Designing a nanobody against Rothia HisH

The target was HisH, a subunit of imidazole glycerol phosphate synthase from Rothia. The binding site combined a helix with two strands and the loop between them.

Target sequence: MPVPAEPTPAATTPVETESVQNAQTARPVVAVLGEPGTRGALVKLLQDAGADVIVTAVPDQLREADGMVVAGGASSLEAYEDLKAKDAERVIGRRVAGGRPVLAAGAALSCLFDSVTVEHPQMGQVQVQCMGEWPGESVELSARDLAPGASALRSSSDSTLLKDLEGEAHFKSEHGVFEWAFDQSIEYIAPPAVTWTVTEPAYIAAVENGPLTAVQFCPVGSGELGAEFMRRWVESLAVTGRLSSESLSSGDSATAAGGN

Starting nanobody (VHH): QLQLQESGPGLVKPSETLSLTCTVSGGPILRVIYVLSWIRQPPGKGLEWIGHINHGGSTKYNPSLKNRVTISVDTSKNQFSLKLSSVTAADTAVYYCARLDLVTGEEDSRGQGTLVTVSS

Co-folded model of the target and the binder:
């Protein structure tokens, strides 16, 4: 009867204060990549989901937060340009390598694949290299006779964040990934849970891969489905205490979330 | 603002290699949303795209010129270059470097152009 190892170490008597905070009252701190005072609707969604939120481009705050969020709008290229301008690729890579949660939403999902392909009037197809966290290519929805809009989701039974959610998600991104190119035959760990749209052809609506979660839809614009997704993601975060809500409010040189 | 300026020899002999450099000032040479491009206009004809290079170093070339074109970037000098091998009189043109916006699909900036004549 070998119970699979929980990663929990052998219990010493924990410090009572930390145990009580973790069990009952502590809120995870989520850092949203952006300029302070922006992202108000996303900040509110995360706060309603149970997080304390900071909007920041400061690498140490992004690194120390219990969760990190990167959100894009319509253009995958603009999302990736913003990521590079804020030097956030390195932080994402380090968080993922260390098992620390990252959520990419909207057009930011495409940044995690090998490339984005756009159609240019004079040059034809132009392929732009991205982060390559997952194998594959993001292409324009219009190249598949699709447009941004609403779709129901077809989630994997292995999904923890999207399983059994009803309704439609709202997609603002102009790009999508139409093939999941991950070679599962050589994977030694649990495969990623992939959720698809119900469009024809279908494209990836979400990937849940350990600490790295990506959704192509806009949680803010997706009603109760988006709210419940975000609640589940925030609930999945461990409260580490590396970045406290109290230090955020002290604010001398740091920018605090909470501006509208 | 960003400025582009072509430089290189104005006269090239047939069968030799045409070599041009574009110097970029007023901003960094590589950005995700842009590509760096070479364009030419032969006498009495329209503009012809030669090729481009993106922020990751990936290139694409006009199929009609394919094995004769090399585009490269030197970020330390904020420059990118064109080499066109085995030239003939048909390669006589005004050559321009340009920066193209991948999000809007429009040209962001273009150099003044430099005439290259292929003649013995």
């Amino acid at each position: 009867m070998p119970v699979p190892a929980e990663p929990t170490p052998a219990a010493t008597t924990p410090v009572e204060t930390e145990s009580v905070q973790n069990a009952q009252t502590a809120r995870p701190v989520v850092a949203v990549l952006g300029e302070p005072g922006t992202r108000g609707a996303l900040v509110k969604l995360l706060q309603d989901a149970g997080a304390d939120v900071i909007v920041t481009a400061v690498p140490d705050q992004l690194r120390e937060a219990d969760g990190m969020v990167v959100a894009g709008g319509a253009s995958s290229l603009e999302a990736y340009e913003d990521l590079k301008a804020k030097d956030a690729e390195r932080v994402i890579g380090r968080r993922v390598a260390g098992g620390r949660p990252v959520l990419a939403a909207g057009a930011a999902l495409s940044c995690l694949f090998d490339s984005v392909t756009v159609e240019h009037p004079q040059m034809g197809q132009v392929q732009v290299q991205c982060m390559g966290e997952w194998p594959g290519e993001s292409v324009e929805l219009s190249a598949r006779d699709l447009a941004p809009g609403a779709s129901a989701l077809r989630s994997s039974s292995d999904s923890t964040l999207l399983k059994d959610l009803e309704g439609e998600a709202h997609f603002k991104s102009e790009h999508g990934v139409f093939e999941w190119a991950f070679d599962q035959s050589i994977e030694y760990i649990a495969p990623p849970a992939v959720t698809w749209t119900v469009t024809e052809p279908a494209y990836i609506a979400a990937v849940e891969n350990g600490p790295l979660t990506a959704v192509q839809f806009c949680p803010v614009g997706s009603g109760e489905l988006g709210a419940e997704f975000m609640r589940r993601w925030v609930e999945s975060l461990a409260v580490t205490g590396r970045l406290s809500s109290e230090s955020l409010s002290s604010g001398d040189s740091a920018t605090a979330a909470g501006g509208n | 603002q960003l400025q582009l300026q072509e430089s290189g020899p104005g006269l090239v002999k047939p069968s030799e290699t045409l070599s041009l450099t574009c110097t970029v000032s007023g901003g960094p040479i590589l950005r995700v949303i842009y590509v760096l491009s070479w364009i030419r206009q032969p006498p009495g004809k329209g503009l012809e795209w030669i090729g481009h290079i993106n922020h990751g170093g990936s290139t694409k070339y006009n199929p009609s010129l394919k094995n004769r074109v090399t585009i490269s970037v030197d970020t330390s000098k904020n420059q990118f270059s064109l080499k066109l091998s085995s030239v003939t009189a048909a390669d006589t043109a005004v050559y321009y470097c340009a920066r193209l916006d991948l999000v809007t699909g429009e040209e962001d900036s273009r150099g003044q152009g430099t005439l290259v004549t292929v003649s013995s």

All structures and outcomes came from computing and comparing predicted complexes, and none was measured. Residues are numbered sequentially along each chain, without an antibody scheme. Every change was made in the binder, starting from the current lead, the best design up to that step.

1. Our calculations indicated that changing arginine 31 to glutamine and valine 35 to tyrosine, both in CDR1, strongly disfavored complex formation. Arg31 had formed a salt bridge with target Glu81, and Val35 had rested against target Met123. The variant could not be placed reliably, so lost charge and added bulk remained only possible causes.

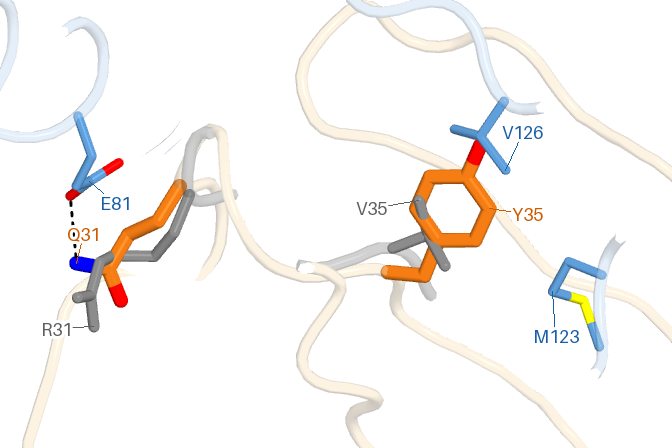
Valine 35 to tyrosine and arginine 31 to glutamine, with old side chains gray, new ones orange, and target Glu81, Met123 and Val126 blue. Each close-up shows one of several predicted models, with close polar atoms joined by dashes; the text follows the consensus of the predictions, so the two can differ.

2. With arginine 31 changed to tyrosine and isoleucine 33 to glutamine, predicted binding was far weaker than the current lead's. No dependable structure emerged. The pair removed the charge facing target Glu81 and made a hydrophobic neighbor of target Leu77 polar, and either could have been costly.

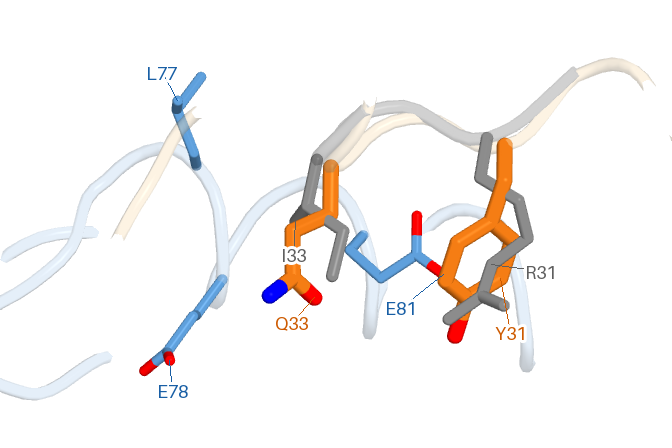
Isoleucine 33 to glutamine and arginine 31 to tyrosine, overlaid on the earlier pose beside target Leu77, Glu78 and Glu81.

3. Changing glycine 56 to serine in CDR2 and glycine 105 to leucine in CDR3 raised predicted affinity, and this variant became the current lead. Both glycines had only grazed the target. Ser56 now hydrogen-bonded to target Gln129, while Leu105 lay against target His120 and made a backbone hydrogen bond to it. These gains apparently outweighed packing lost by binder Val35, Leu102 and Val103, though neither change was tested alone.

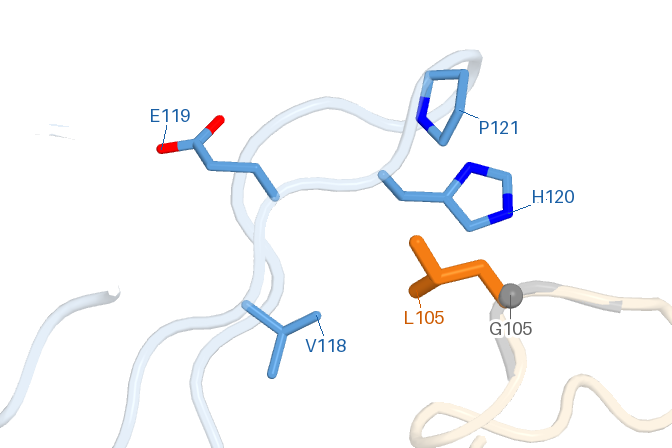
Glycine 105 to leucine, with target Val118, Glu119, His120 and Pro121.

4. In the calculations, changing asparagine 54 to glycine in CDR2 and leucine 105 to phenylalanine greatly disfavored the complex. Asn54 had hydrogen-bonded to the target at Gln129 and the Gln127 backbone. A looser CDR2 or a ring crowding target His120 might have been responsible, but the modelled geometry was too uncertain to tell.

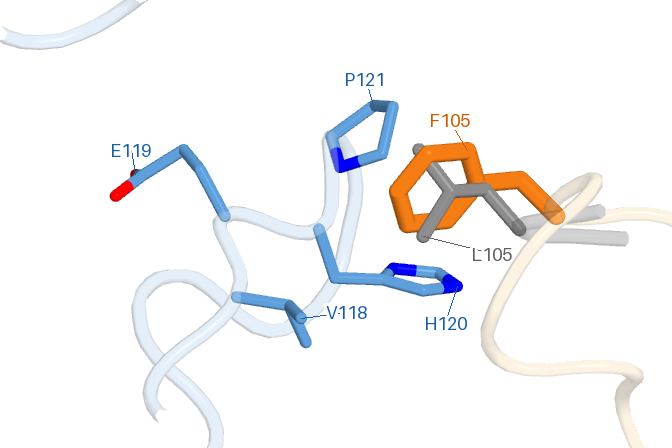
Leucine 105 to phenylalanine, with target residues Val118 through Pro121.

5. For serine 58 to threonine in CDR2, predicted binding was about unchanged, and the current lead stayed. Serine had scarcely reached target Gln129, whereas threonine packed against it and formed a hydrogen bond. Such a bond may gain little if it merely replaces one to water.

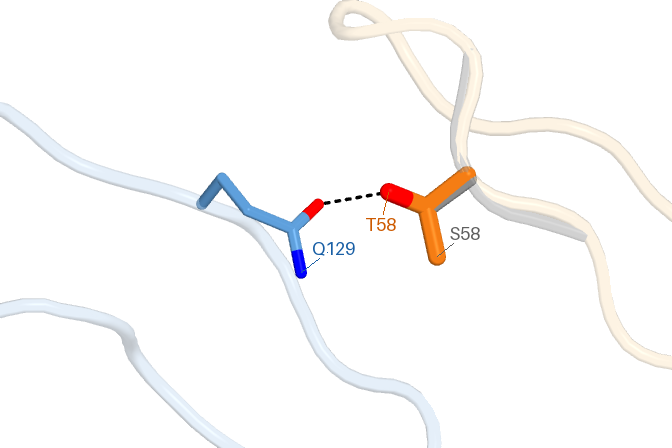
Serine 58 to threonine, beside target Gln129.

6. Changing histidine 52 to methionine and serine 56 to histidine, both in CDR2, sharply lowered expected affinity. His52 had lain against target Met123 and Val126, and Ser56 against target Gln129. The new shapes may have fitted these surfaces poorly, though no trustworthy pose was available to confirm it.

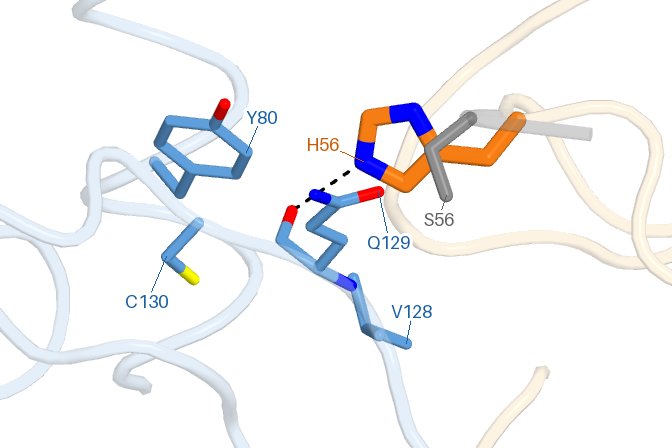
Serine 56 to histidine, with target Tyr80, Val128, Gln129 and Cys130.

7. Our calculations indicated that histidine 55 to tyrosine in CDR2 disfavored complex formation. Tyrosine kept the contact with target Lys84 and the hydrogen bond to the target Gln129 backbone, and also reached target Tyr80 and Val128. However, binder Asn54 lost its hydrogen bond to Gln129 and binder Ser56 its packing there, suggesting that the larger ring disturbed its own loop.

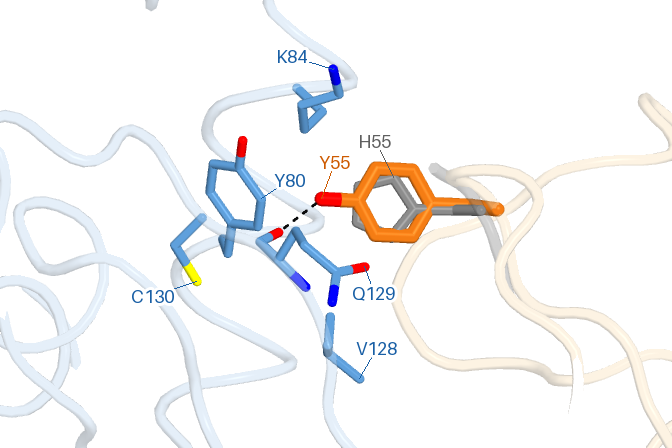
Histidine 55 to tyrosine, with target Tyr80, Lys84, Val128 and Gln129.

8. With lysine 60 changed to asparagine in CDR2 and leucine 102 to tyrosine in CDR3, computed binding fell far below the current lead's. Lys60 had hydrogen-bonded to the target backbone at Met123 and Gln125, and Leu102 had bridged target Leu77 and Val126. Asparagine was perhaps too short, or tyrosine too large, but the variant's placement was unresolved.

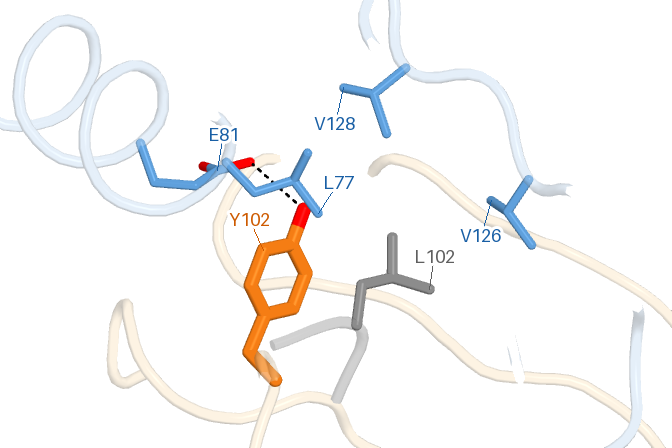
Leucine 102 to tyrosine, with target Leu77, Glu81, Val126 and Val128.

9. Changing serine 56 to aspartate kept predicted affinity about the same and was not adopted. Aspartate still touched target Gln129, but the hydrogen bonds to it from binder positions 56 and 54 disappeared. New packing of binder Ile33 on target Glu78 and binder Val35 on target Met123 may have compensated.

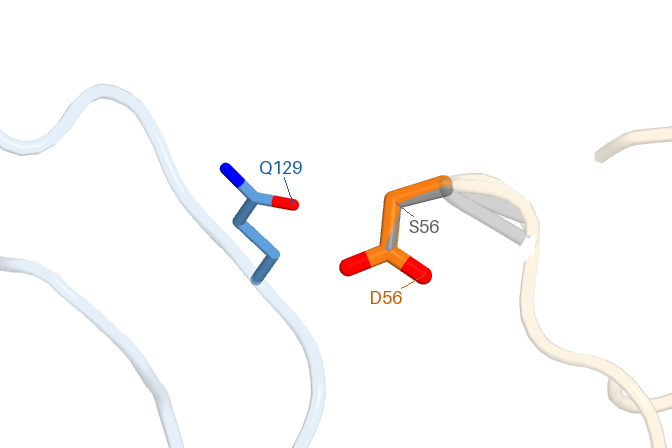
Serine 56 to aspartate, beside target Gln129.

10. Valine 103 to leucine in CDR3 was calculated to be roughly neutral toward complex formation, so valine stayed. The longer side chain retained contact with target Glu78 and extended to target Leu77, but this extra hydrophobic contact brought no evident benefit.

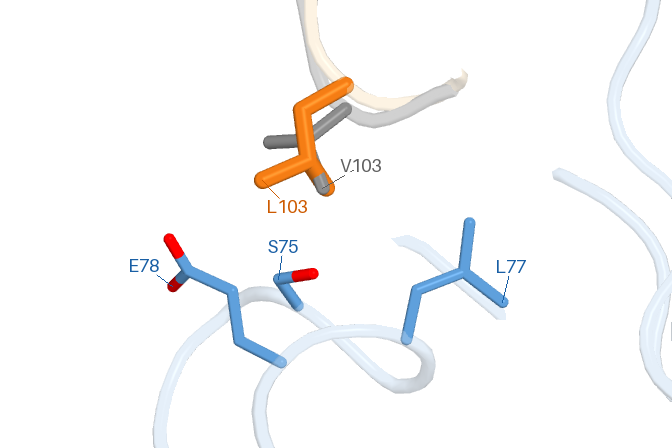
Valine 103 to leucine, with target Ser75, Leu77 and Glu78.

11. For histidine 55 to tyrosine together with valine 103 to proline, predicted binding was weaker than the current lead's. Pro103 touched target Leu77 as well as Glu78, while Tyr55 traded target Lys84 for Val128. Tyrosine had already been unfavorable alone, so proline could not be assigned the loss.

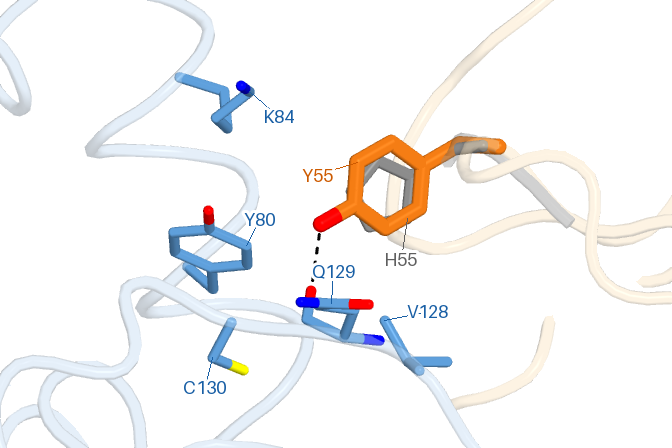
Histidine 55 to tyrosine, amid target Tyr80, Lys84, Val128 and Gln129.

12. Changing leucine 100 to lysine and valine 103 to histidine, both in CDR3, greatly lowered modelled affinity. Leu100 had nestled against target His120 and Met123, and Val103 against target Glu78. A long cationic chain or a bulky ring may have been hard to accommodate, but the new contacts could not be established.

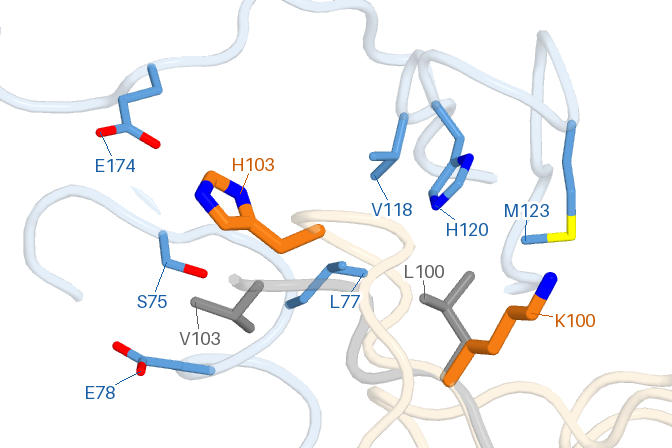
Valine 103 to histidine and leucine 100 to lysine, overlaid on the earlier pose near target Leu77, Glu78, His120 and Met123.

13. Our calculations indicated that serine 58 to threonine with leucine 100 to aspartate favored complex formation, and both were carried forward. Thr58 hydrogen-bonded to target Gln129, while Asp100 stayed against target Met123 but no longer packed against His120. Binder Val35, Val103 and Leu105 gained contacts with target Met123, Leu77 and Pro121, respectively. Since Thr58 alone had been neutral, the gain probably required aspartate, which may have let its neighbors settle closer.

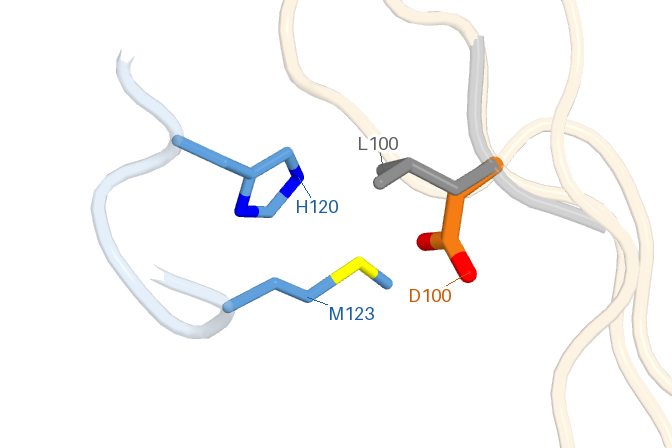
Leucine 100 to aspartate, with target His120 and Met123.

14. With serine 37 changed to tyrosine in CDR1 and valine 103 to histidine, expected binding was much weaker than the current lead's. Ser37 had just brushed target Met123, and Val103 had sat against target Leu77 and Glu78. Either new ring could have crowded the interface, although no convincing arrangement was found.

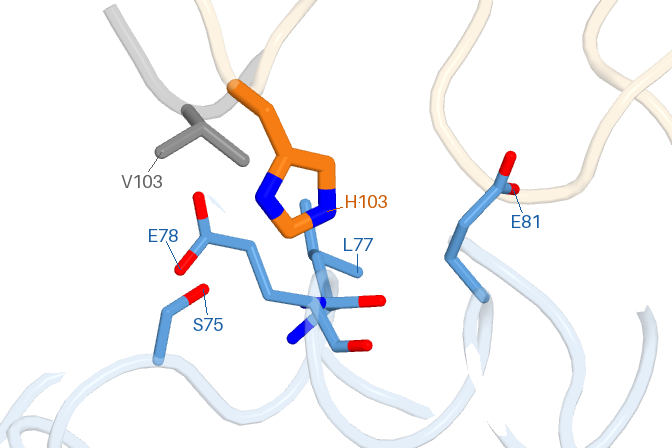
Valine 103 to histidine, overlaid on the earlier pose near target Ser75, Leu77, Glu78 and Glu81.

15. Changing asparagine 54 to threonine raised predicted affinity and gave a new current lead. Threonine gave up the hydrogen bonds to target Gln127 and Gln129 and only skimmed that strand. Binder Thr58 also lost its bond to Gln129, and binder Val103 its contact with target Leu77, but binder Asp100 gained a hydrogen bond to target His120. That bond may have helped, though the contacts did not fully explain the improvement.

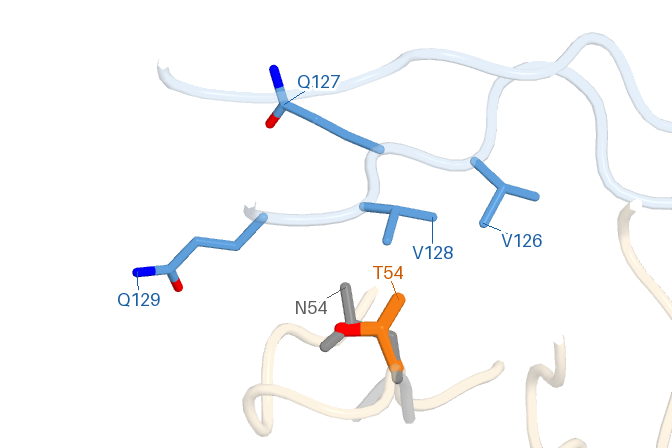
Asparagine 54 to threonine, with target residues Val126 through Gln129.

16. In the calculations, arginine 31 to tyrosine with valine 35 to asparagine strongly disfavored the complex. The pose was uncertain, but tyrosine could not replace the salt bridge to target Glu81, and polar asparagine was plausibly a poor partner for target Met123.

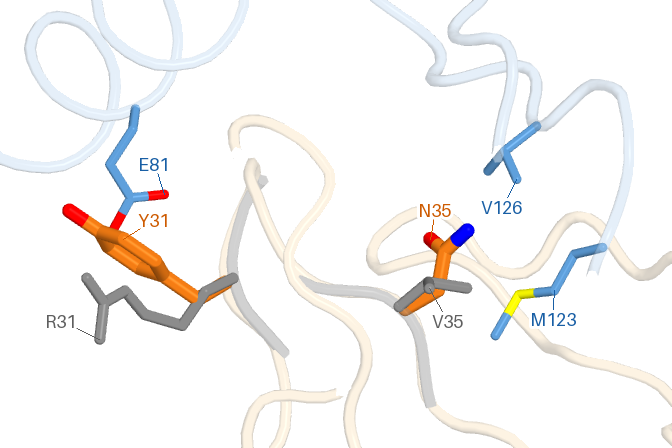
Arginine 31 to tyrosine and valine 35 to asparagine, overlaid on the earlier pose near target Glu81, Met123 and Val126.

The best design was the lead from step 15, carrying Thr54, Ser56, Thr58, Asp100 and Leu105. It was predicted to bind far better than the starting nanobody, and its interface was modelled with confidence.

Final sequence: QLQLQESGPGLVKPSETLSLTCTVSGGPILRVIYVLSWIRQPPGKGLEWIGHITHSGTTKYNPSLKNRVTISVDTSKNQFSLKLSSVTAADTAVYYCARDDLVTLEEDSRGQGTLVTVSS

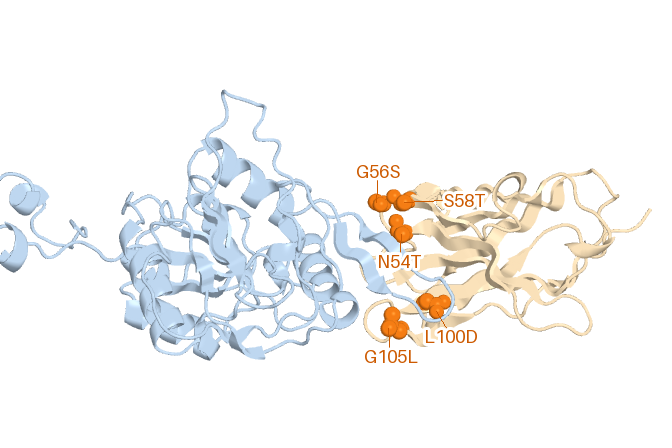
The whole final complex, with the target pale blue, the binder pale orange, and side chains that differ from the start as orange spheres.

Along the target helix, the predictions favored a binder with a positive charge at position 31, facing Glu81, and aliphatic side chains at 32, 33, 102 and 103, covering the surface around Leu77. At the target loop, they favored surrounding Met123 with binder Val35, Trp49 and His52, reaching the backbone with binder Lys60, and meeting His120 with binder Asp100 and Leu105. Along the target strand bearing Gln129, they preferred threonine at binder position 54, histidine at 55 and a small polar residue at 56.

The predictions argued against tyrosine at binder position 55. They also disfavored variants that removed Arg31 or Lys60 or placed rings at 35, 37, 56, 102, 103 or 105, although those changes were tested only in pairs. Extra contacts with target Gln129 or Leu77 were not in themselves enough to improve predicted binding.